The target was dihydrofolate reductase from Amygdalobacter.

Target sequence: MENLTLVAAIDKNLAIGYKGELLVRIKSDLKHFKELTLGQRVIYGKNTLLTFPNAKPLKGRENVILAPADFVVASEAERPCQVCHSLAELETYLASCDDKLVNFGIGGASVYAQLLPFATALELTEIDHAFQEADTYFPDFRLSFIKTECTDYMLDTETNLQYRYVRYERVRR

Starting minibinder sequence: NEELSEEEKFKEFEEELKRELPSEEEAKEVLALFRSDLKTDEERRELRRKYPKYYNQFLLAFYLN

The two are predicted to dock like this:
């Protein structure tokens, strides 16, 4: 898998979710996510699909869903997507793609864990908070990646949370 | 994607709200959560408390899609 970047919002403890939901929704972060991924390929699990508007694939992206063999796209798919039932099928599908799209892994925890060994970059939103209730975490990436770009902390006035955008790149050897 | 005027974007969004919500009155109130010129900041805070599920649902639709 070439050109693979993981995108996530994490807290101080690498938490990404609680009981199947995001820890928080920050308007600027949603816009940032769209700007990163629009026109590209997004790879995500079934549970992440369920968090999207109307539980449908994202508009303006090439959607690839990593899901069990019994997964069926709900009703009539208004937005075409590729379903892969294993990492091996995903690798085969991506190798068949002859395009210039960046591959973005966008969650959830199982997808991040499976894709992290292949990722060359991470685009993380780092929330300056430790959520008391969290049950889902981003994998520990610190041994394999170094920070290459980092914004100043910004304040989200609706949540009163500070956050920043950080790019990490895999250490090459 | 970036060709729509801001008014056209809100018009498309309002039509989505009307399709998804039980009443036109609810659609107008939820629209005000995203279109700041319709209500004061205090009124929008009250509306966010009134429609927490709709706010979260359409926050994603408006900014993510």
């Amino acid at each position: 898998m070439e050109n693979l970047t993981l995108v996530a919002a994490i807290d101080k403890n690498l938490a990404i979710g609680y009981k199947g939901e995001l820890l928080v929704r920050i308007k600027s972060d949603l816009k940032h996510f769209k700007e990163l991924t629009l026109g590209q390929r997004v790879i995500y699990g079934k549970n992440t699909l369920l968090t999207f508007p109307n539980a449908k694939p994202l508009k303006g992206r090439e959607n690839v869903i990593l899901a069990p063999a019994d997964f069926v796209v709900a009703s009539e798919a208004e937005r075409p997507c590729q379903v892969c039932h294993s990492l091996a099928e995903l690798e085969t599908y991506l190798a068949s793609c002859d395009d210039k799209l960046v591959n973005f892994g966008i969650g959830g925890a199982s997808v991040y864990a499976q894709l992290l060994p292949f990722a060359t970059a991470l685009e993380l939103t780092e929330i300056d908070h430790a959520f008391q209730e969290a049950d889902t975490y981003f994998p520990d990436f610190r041994l394999s990646f170094i920070k290459t770009e980092c914004t100043d902390y910004m304040l989200d006035t609706e949540t009163n949370l500070q956050y920043r955008y950080v790019r990490y790149e895999r250490v090459r050897r | 994607n970036e060709e729509l005027s801001e008014e056209e974007k809100f018009k498309e969004f309002e039509e989505e709200l009307k399709r998804e919500l039980p009443s036109e009155e609810e659609a107008k109130e939820v629209l005000a959560l995203f279109r700041s010129d319709l209500k004061t900041d205090e009124e929008r805070r009250e509306l966010r408390r009134k429609y927490p599920k709709y706010y979260n649902q359409f926050l994603l639709a408006f900014y993510l899609n």

All structures and outcomes described here were computed predictions, not laboratory measurements.

## Candidate 1: position 65

The starting design served as the first parent sequence, and its terminal residue was changed from asparagine 65 to lysine. The asparagine had rested against target Lys59, hydrogen bonding to that residue's backbone and, through its own backbone, to target Lys34. Computed binding went down sharply, and the edit was discarded. The candidate could not be placed reliably on the target. Repulsion between the new lysine and the two target lysines was a plausible cause.

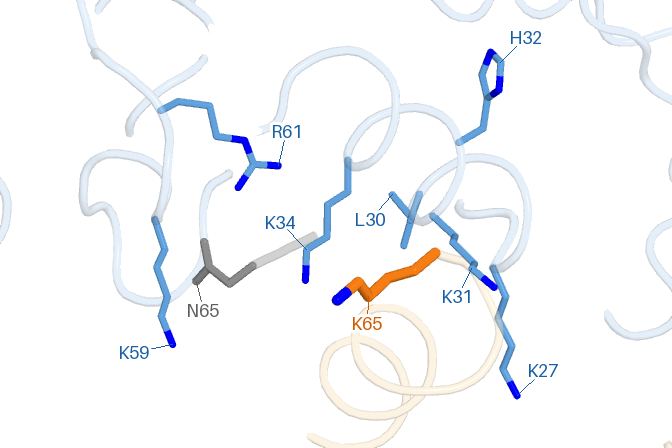
Asparagine 65 to lysine, overlaid on the parent pose, with the old side chain in gray, the new one in orange and target residues, including Lys34, Lys59 and Arg61, in blue. In every panel, a dashed line is a polar contact in that particular model; only those that persist from model to model count as bonds in the text.

## Candidate 2: position 57

The edit of glutamine 57 to arginine replaced a helix 4 residue that had no consistent contact with the target. It was predicted to improve binding and was carried forward. Arg57 only grazed target Thr51. Elsewhere, binder Glu3 and Leu4 settled against target Lys34 and Lys59, respectively, while binder Leu59 and Asn65 lost some packing and binder Lys9 approached the like-charged target Lys34. These mixed changes offered no clear explanation for the gain.

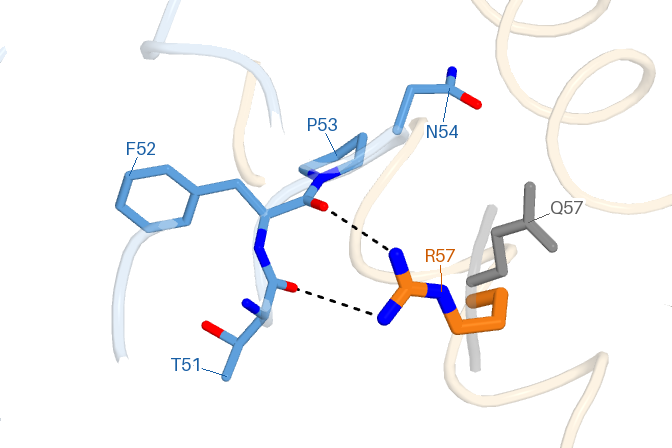
Glutamine 57 to arginine, with target Thr51, Phe52, Pro53 and Asn54.

## Candidate 3: positions 12 and 59

Glutamate 12 to aspartate was combined with leucine 59 to phenylalanine. In helix 1, Glu12 had formed a salt bridge with target Arg79 and a backbone hydrogen bond to target Asn54. In helix 4, Leu59 had brushed target Arg25, Lys27 and Leu30.

The candidate scored far below the parent sequence and was dropped. No dependable complex emerged. The shorter acid may have lost reach, or the aromatic ring may have crowded the interface, but the two effects could not be separated.

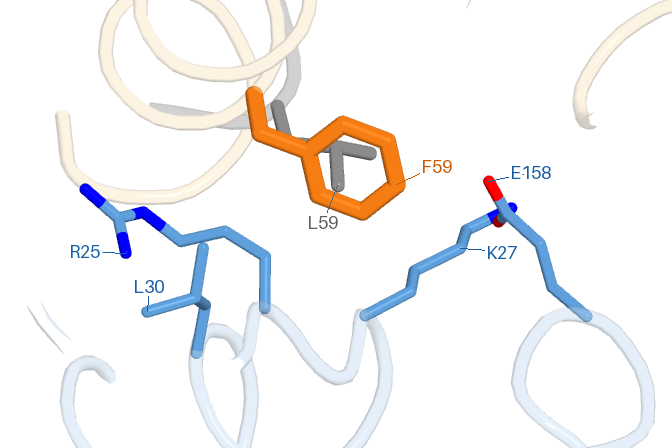
Leucine 59 to phenylalanine, with target Arg25, Lys27, Leu30 and Glu158.

## Candidate 4: position 61

Changing alanine 61 to valine enlarged a helix 4 side chain that lay at the edge of contact with target Pro53. Computed binding went up, making this the new parent sequence. Val61 now sat against the proline ring, although binder Glu3 lost its packing with target Lys34. The added methyl groups probably filled a small gap over a nonpolar surface.

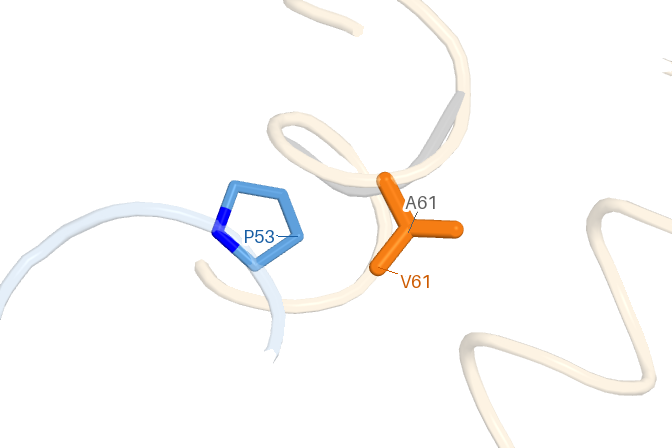
Alanine 61 to valine, with target Pro53.

## Candidate 5: position 4

In the binder's N-terminal loop, leucine 4 to phenylalanine altered a residue lying against target Lys59. Predicted binding was essentially unchanged, so the parent sequence stayed. Phe4 kept the same partner, which also gained a salt bridge from binder Glu12 and packing from binder Asn65. Either hydrophobic residue seemed adequate beside the lysine's hydrocarbon stem.

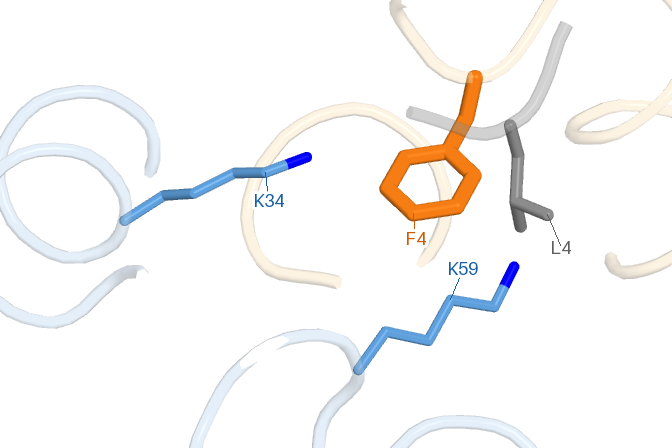
Leucine 4 to phenylalanine, with target Lys34 and Lys59.

## Candidate 6: position 63

The next edit, tyrosine 63 to leucine, fell where helix 4 met target Lys27, Leu30 and Lys31. It was predicted to impair binding and was not retained. Leu63 touched the same residues, and binder Glu15 gained a salt bridge to target Lys56, but hydrogen bonds from binder Arg48 to target Arg25 and from binder Asn65 to target Arg61 disappeared. The broad tyrosine ring may have seated the helix better than leucine could.

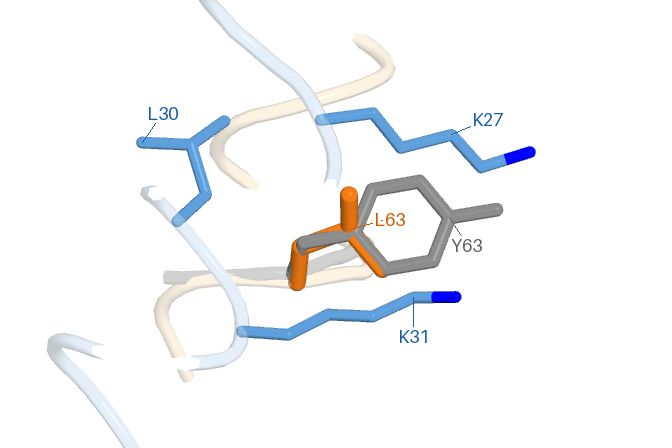
Tyrosine 63 to leucine, with target Lys27, Leu30 and Lys31.

## Candidate 7: positions 41 and 45

Helix 3 received two edits, aspartate 41 to glutamate and arginine 45 to lysine. Asp41 had hydrogen bonded to target Thr157 while sitting near the negative charge of target Glu158. Arg45 had bonded to the backbone of the same threonine and leaned on that glutamate.

The pair scored above the parent sequence, and both edits were adopted. The new residues preserved the favorable contacts, but Glu41 avoided the close approach to target Glu158, and binder Asn65 regained packing with target Lys59. Reduced charge repulsion may have contributed, although neither edit was tested alone.

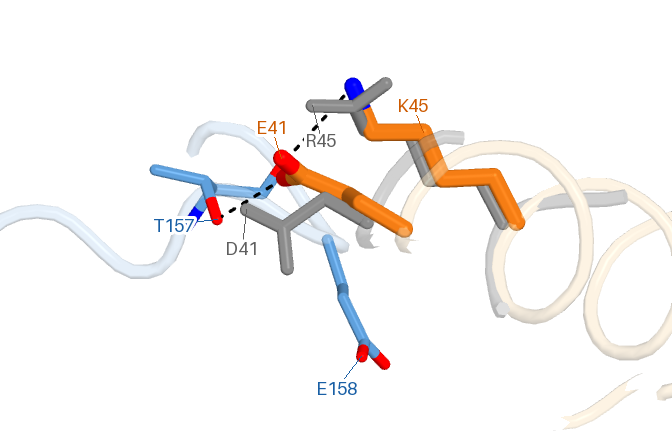
Aspartate 41 to glutamate and arginine 45 to lysine, with target Thr157 and Glu158.

## Candidate 8: position 16

Glutamate 16 to tyrosine replaced a helix 1 residue that lay against target Pro53 and Asn54 and hydrogen bonded to the latter's backbone. Computed binding went down steeply, and the glutamate was kept. Tyr16 found no lasting partner, and binder Asn65 lost its backbone bond to target Arg61. The bulky ring apparently could not reproduce the fit of a flexible carboxylate against this target loop.

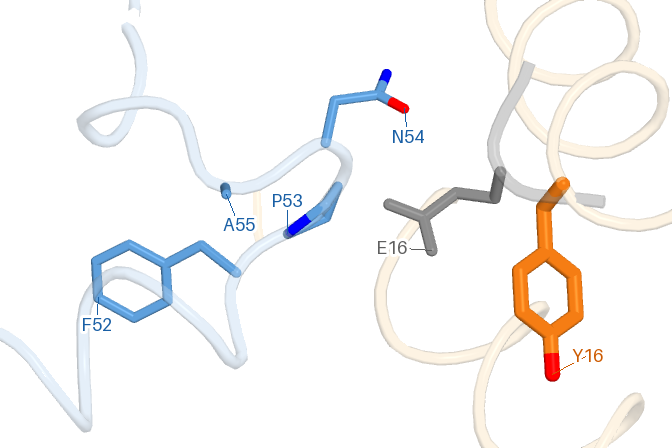
Glutamate 16 to tyrosine, with target Phe52, Pro53, Asn54 and Ala55.

## Candidate 9: positions 19 and 44

This candidate paired arginine 19 to glutamine with arginine 44 to glutamine. Arg19, in helix 1, had touched target Asn54, while Arg44, in helix 3, had lain along target Glu158 in a salt bridge. Together the edits were predicted to impair binding, and both were set aside.

Gln19 hydrogen bonded to target Asn54, Gln44 to target Lys27 and binder Asn65 to target Arg79, while binder Leu59 and Asn65 lost packing. The new bonds may not have repaid the lost salt bridge and packing, but each edit's share remained unknown.

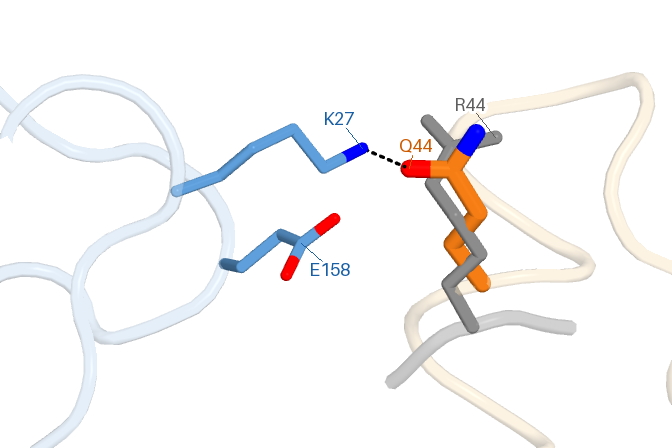
Arginine 44 to glutamine, with target Lys27 and Glu158.

## Candidate 10: position 57

Arginine 57 to glutamate reversed the charge of a residue that, in the current parent sequence, hydrogen bonded to the backbone of target Thr51 and Phe52. The result scored far below its parent and was rejected. Its position on the target was uncertain. Arginine can donate hydrogen bonds to backbone carbonyls, whereas glutamate cannot and would probably be repelled by them.

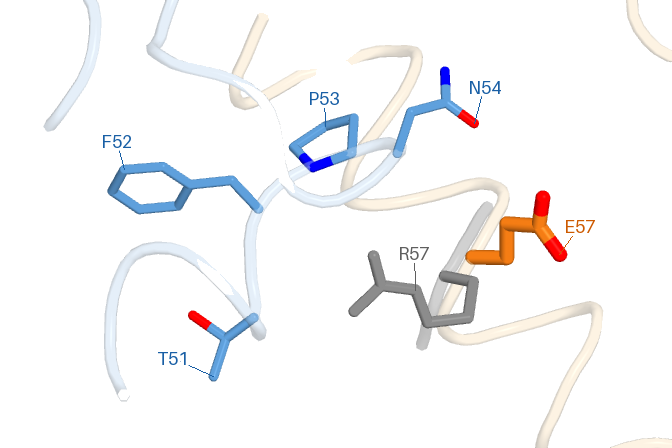
Arginine 57 to glutamate, with target Thr51, Phe52, Pro53 and Asn54.

## Candidate 11: position 48

In helix 3, arginine 48 to glutamine changed a salt-bridge partner of target Glu158. Computed binding went down, leaving the parent sequence in place. Gln48 made only marginal contact with that glutamate. Binder Glu2 and Asn65 gained hydrogen bonds to target Lys59 and Arg79, respectively, while binder Leu59 and Asn65 lost packing. The single edit suggested that this position benefited from arginine's length and positive charge.

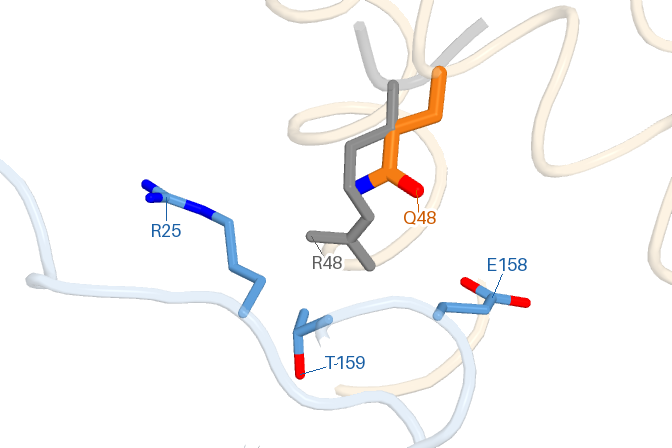
Arginine 48 to glutamine, with target Arg25, Glu158 and Thr159.

## Candidate 12: positions 16 and 57

Glutamate 16 to lysine was introduced with arginine 57 to tyrosine. Both old residues had bonded to the backbone of one target loop, Glu16 at Asn54 and Arg57 at Thr51 and Phe52. The combination was predicted to impair binding severely and was abandoned.

Lys16 scarcely reached target Asn54, whereas Tyr57 lay against target Pro53 and Asn54 and hydrogen bonded to the latter. Binder Glu12 and Arg19 lost contacts with that asparagine, as did binder Leu59 with target Arg25. The tyrosine's contacts probably could not replace the wider network along the loop.

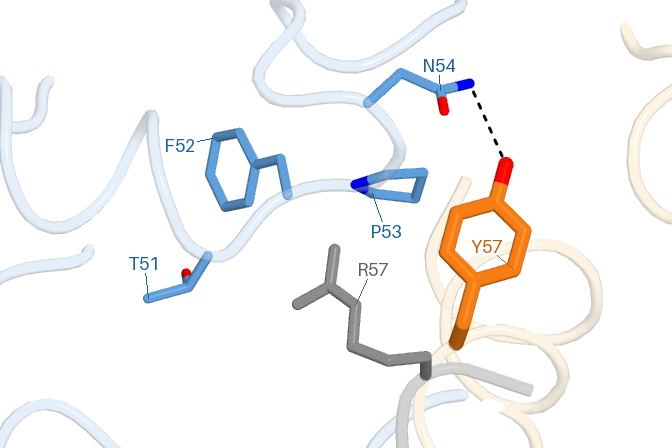
Arginine 57 to tyrosine, with target Thr51, Phe52, Pro53 and Asn54.

## Candidate 13: positions 41 and 64

The edits were glutamate 41 to asparagine and leucine 64 to tryptophan. Glu41 had hydrogen bonded to target Thr157. Leu64, in the C-terminal loop, had nestled among target Phe33, Phe52 and Leu58, its backbone bonded to target Arg61.

Computed binding went down greatly, and neither edit was kept. The prediction gave no reliable arrangement of the two chains. Tryptophan may have been too large for the hydrophobic site, although an effect of Asn41 could not be excluded.

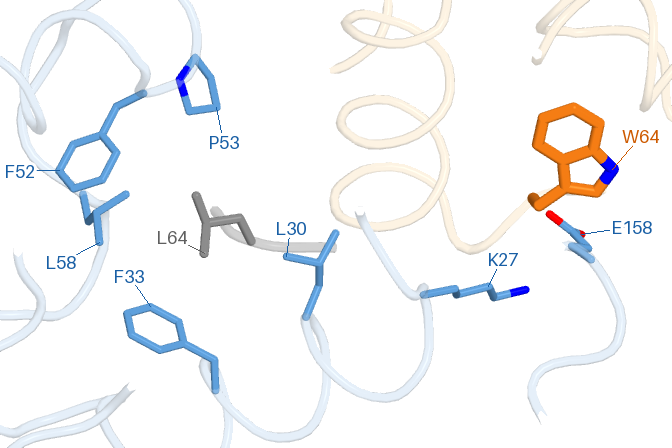
Leucine 64 to tryptophan, overlaid on the parent pose, with target residues including Phe33, Phe52 and Leu58.

## Candidate 14: positions 12 and 16

Here glutamate 12 to aspartate accompanied glutamate 16 to tyrosine. Glu12 had made a backbone bond to target Asn54 and a salt bridge with target Lys59, and Glu16 had engaged target Pro53 and Asn54. Scoring far below the parent sequence, the candidate was discarded.

Asp12 only skimmed target Asn54, and Tyr16 had no stable contact. Binder Arg19, Arg57 and Asn65 also lost interactions. Because Tyr16 alone had produced a large predicted loss, it could account for this result without any harm from Asp12.

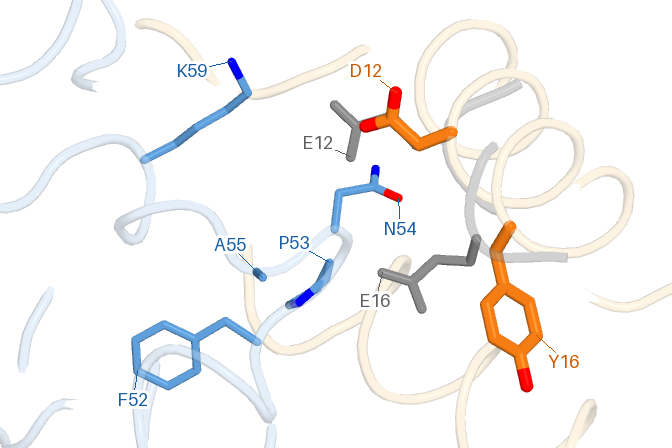
Glutamate 12 to aspartate and glutamate 16 to tyrosine, with target residues including Pro53, Asn54 and Lys59.

## Candidate 15: positions 37 and 60

Aspartate 37 to asparagine came with leucine 60 to threonine. Asp37, in a binder loop, had no persistent target contact, while Leu60, in helix 4, had pressed against target Arg25, Leu30 and Pro53. The edits were predicted to improve binding, and both entered the parent sequence.

Asn37 still had no steady partner. Thr60 gave up target Leu30, kept target Pro53 and hydrogen bonded to target Arg25. A small polar residue may have suited this partly charged surface, but removing the charge at position 37 could also have helped.

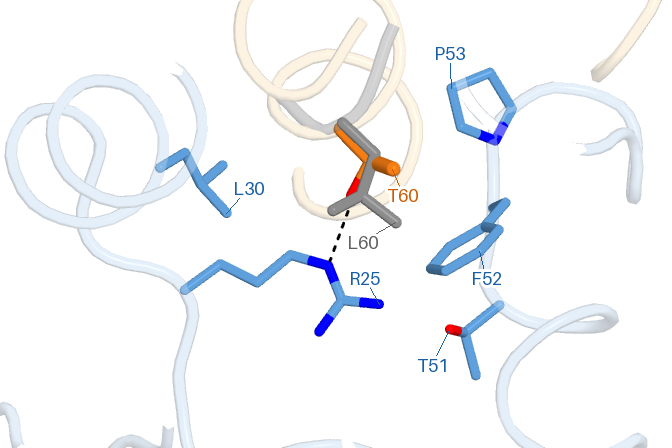
Leucine 60 to threonine, with target residues including Arg25, Leu30 and Pro53.

## Candidate 16: positions 48 and 63

Arginine 48 to isoleucine was combined with tyrosine 63 to glutamate. Arg48 had formed a salt bridge with target Glu158, bonded to the backbone of target Arg25 and touched target Thr159. Tyr63 had covered target Lys27, Leu30 and Lys31, hydrogen bonding to the first.

Computed binding went down sharply, so the parent sequence was retained. No trustworthy pose was obtained. Isoleucine could not supply arginine's polar bonds, and glutamate lacked tyrosine's packing surface despite complementing the nearby lysines in charge, so either edit may have been responsible.

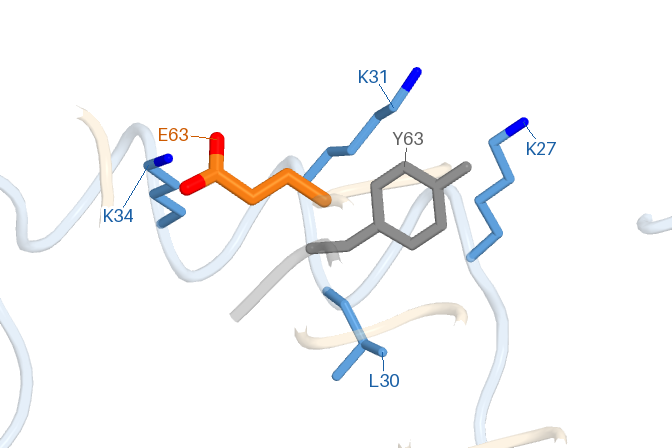
Tyrosine 63 to glutamate, overlaid on the parent pose, with target Lys27, Leu30, Lys31 and Lys34.

## Final design and target preferences

Candidate 15 was the best design overall and scored far above the starting sequence in predicted binding, with a confidently modelled interface. It carried aspartate 37 to asparagine, aspartate 41 to glutamate, arginine 45 to lysine, glutamine 57 to arginine, leucine 60 to threonine and alanine 61 to valine.

Final sequence: NEELSEEEKFKEFEEELKRELPSEEEAKEVLALFRSNLKTEEERKELRRKYPKYYNRFLTVFYLN

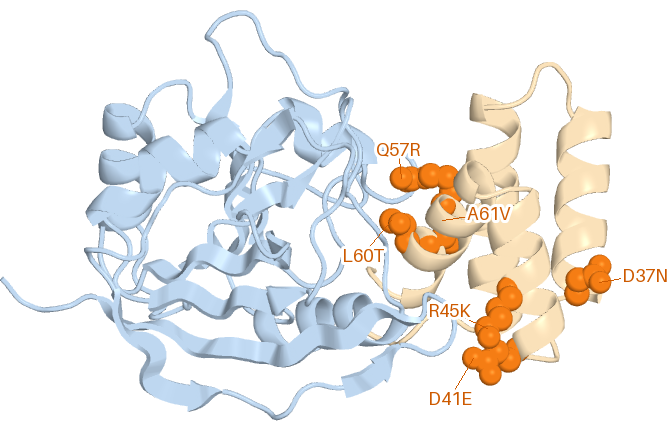
The final complex, with the target in pale blue, the binder in pale orange and side chains differing from the start as orange spheres.

The predictions favored a binder that held the target loop from Thr51 to Asn54 through hydrogen bonds to its backbone, notably from Glu16 and Arg57, with support from Glu12 and Arg19. Compact binder residues, Val61 and Thr60, covered target Pro53. Around target Glu158, the preferred design placed positive side chains at positions 44, 45 and 48, with Glu41 reaching target Thr157. At the binder's C-terminal end, it retained aromatic Tyr63 across target Lys27, Leu30 and Lys31, medium-sized hydrophobic Leu64 among target Phe33, Phe52 and Leu58, and neutral, polar Asn65 beside target Lys34 and Lys59.

On the evidence of single edits, the predictions disfavored tyrosine at binder position 16, glutamine at 48, glutamate at 57, leucine at 63 and lysine at 65. Large aromatic residues at 59 or 64 and neutral replacements at 19 or 44 also warranted caution, although these appeared only in paired edits.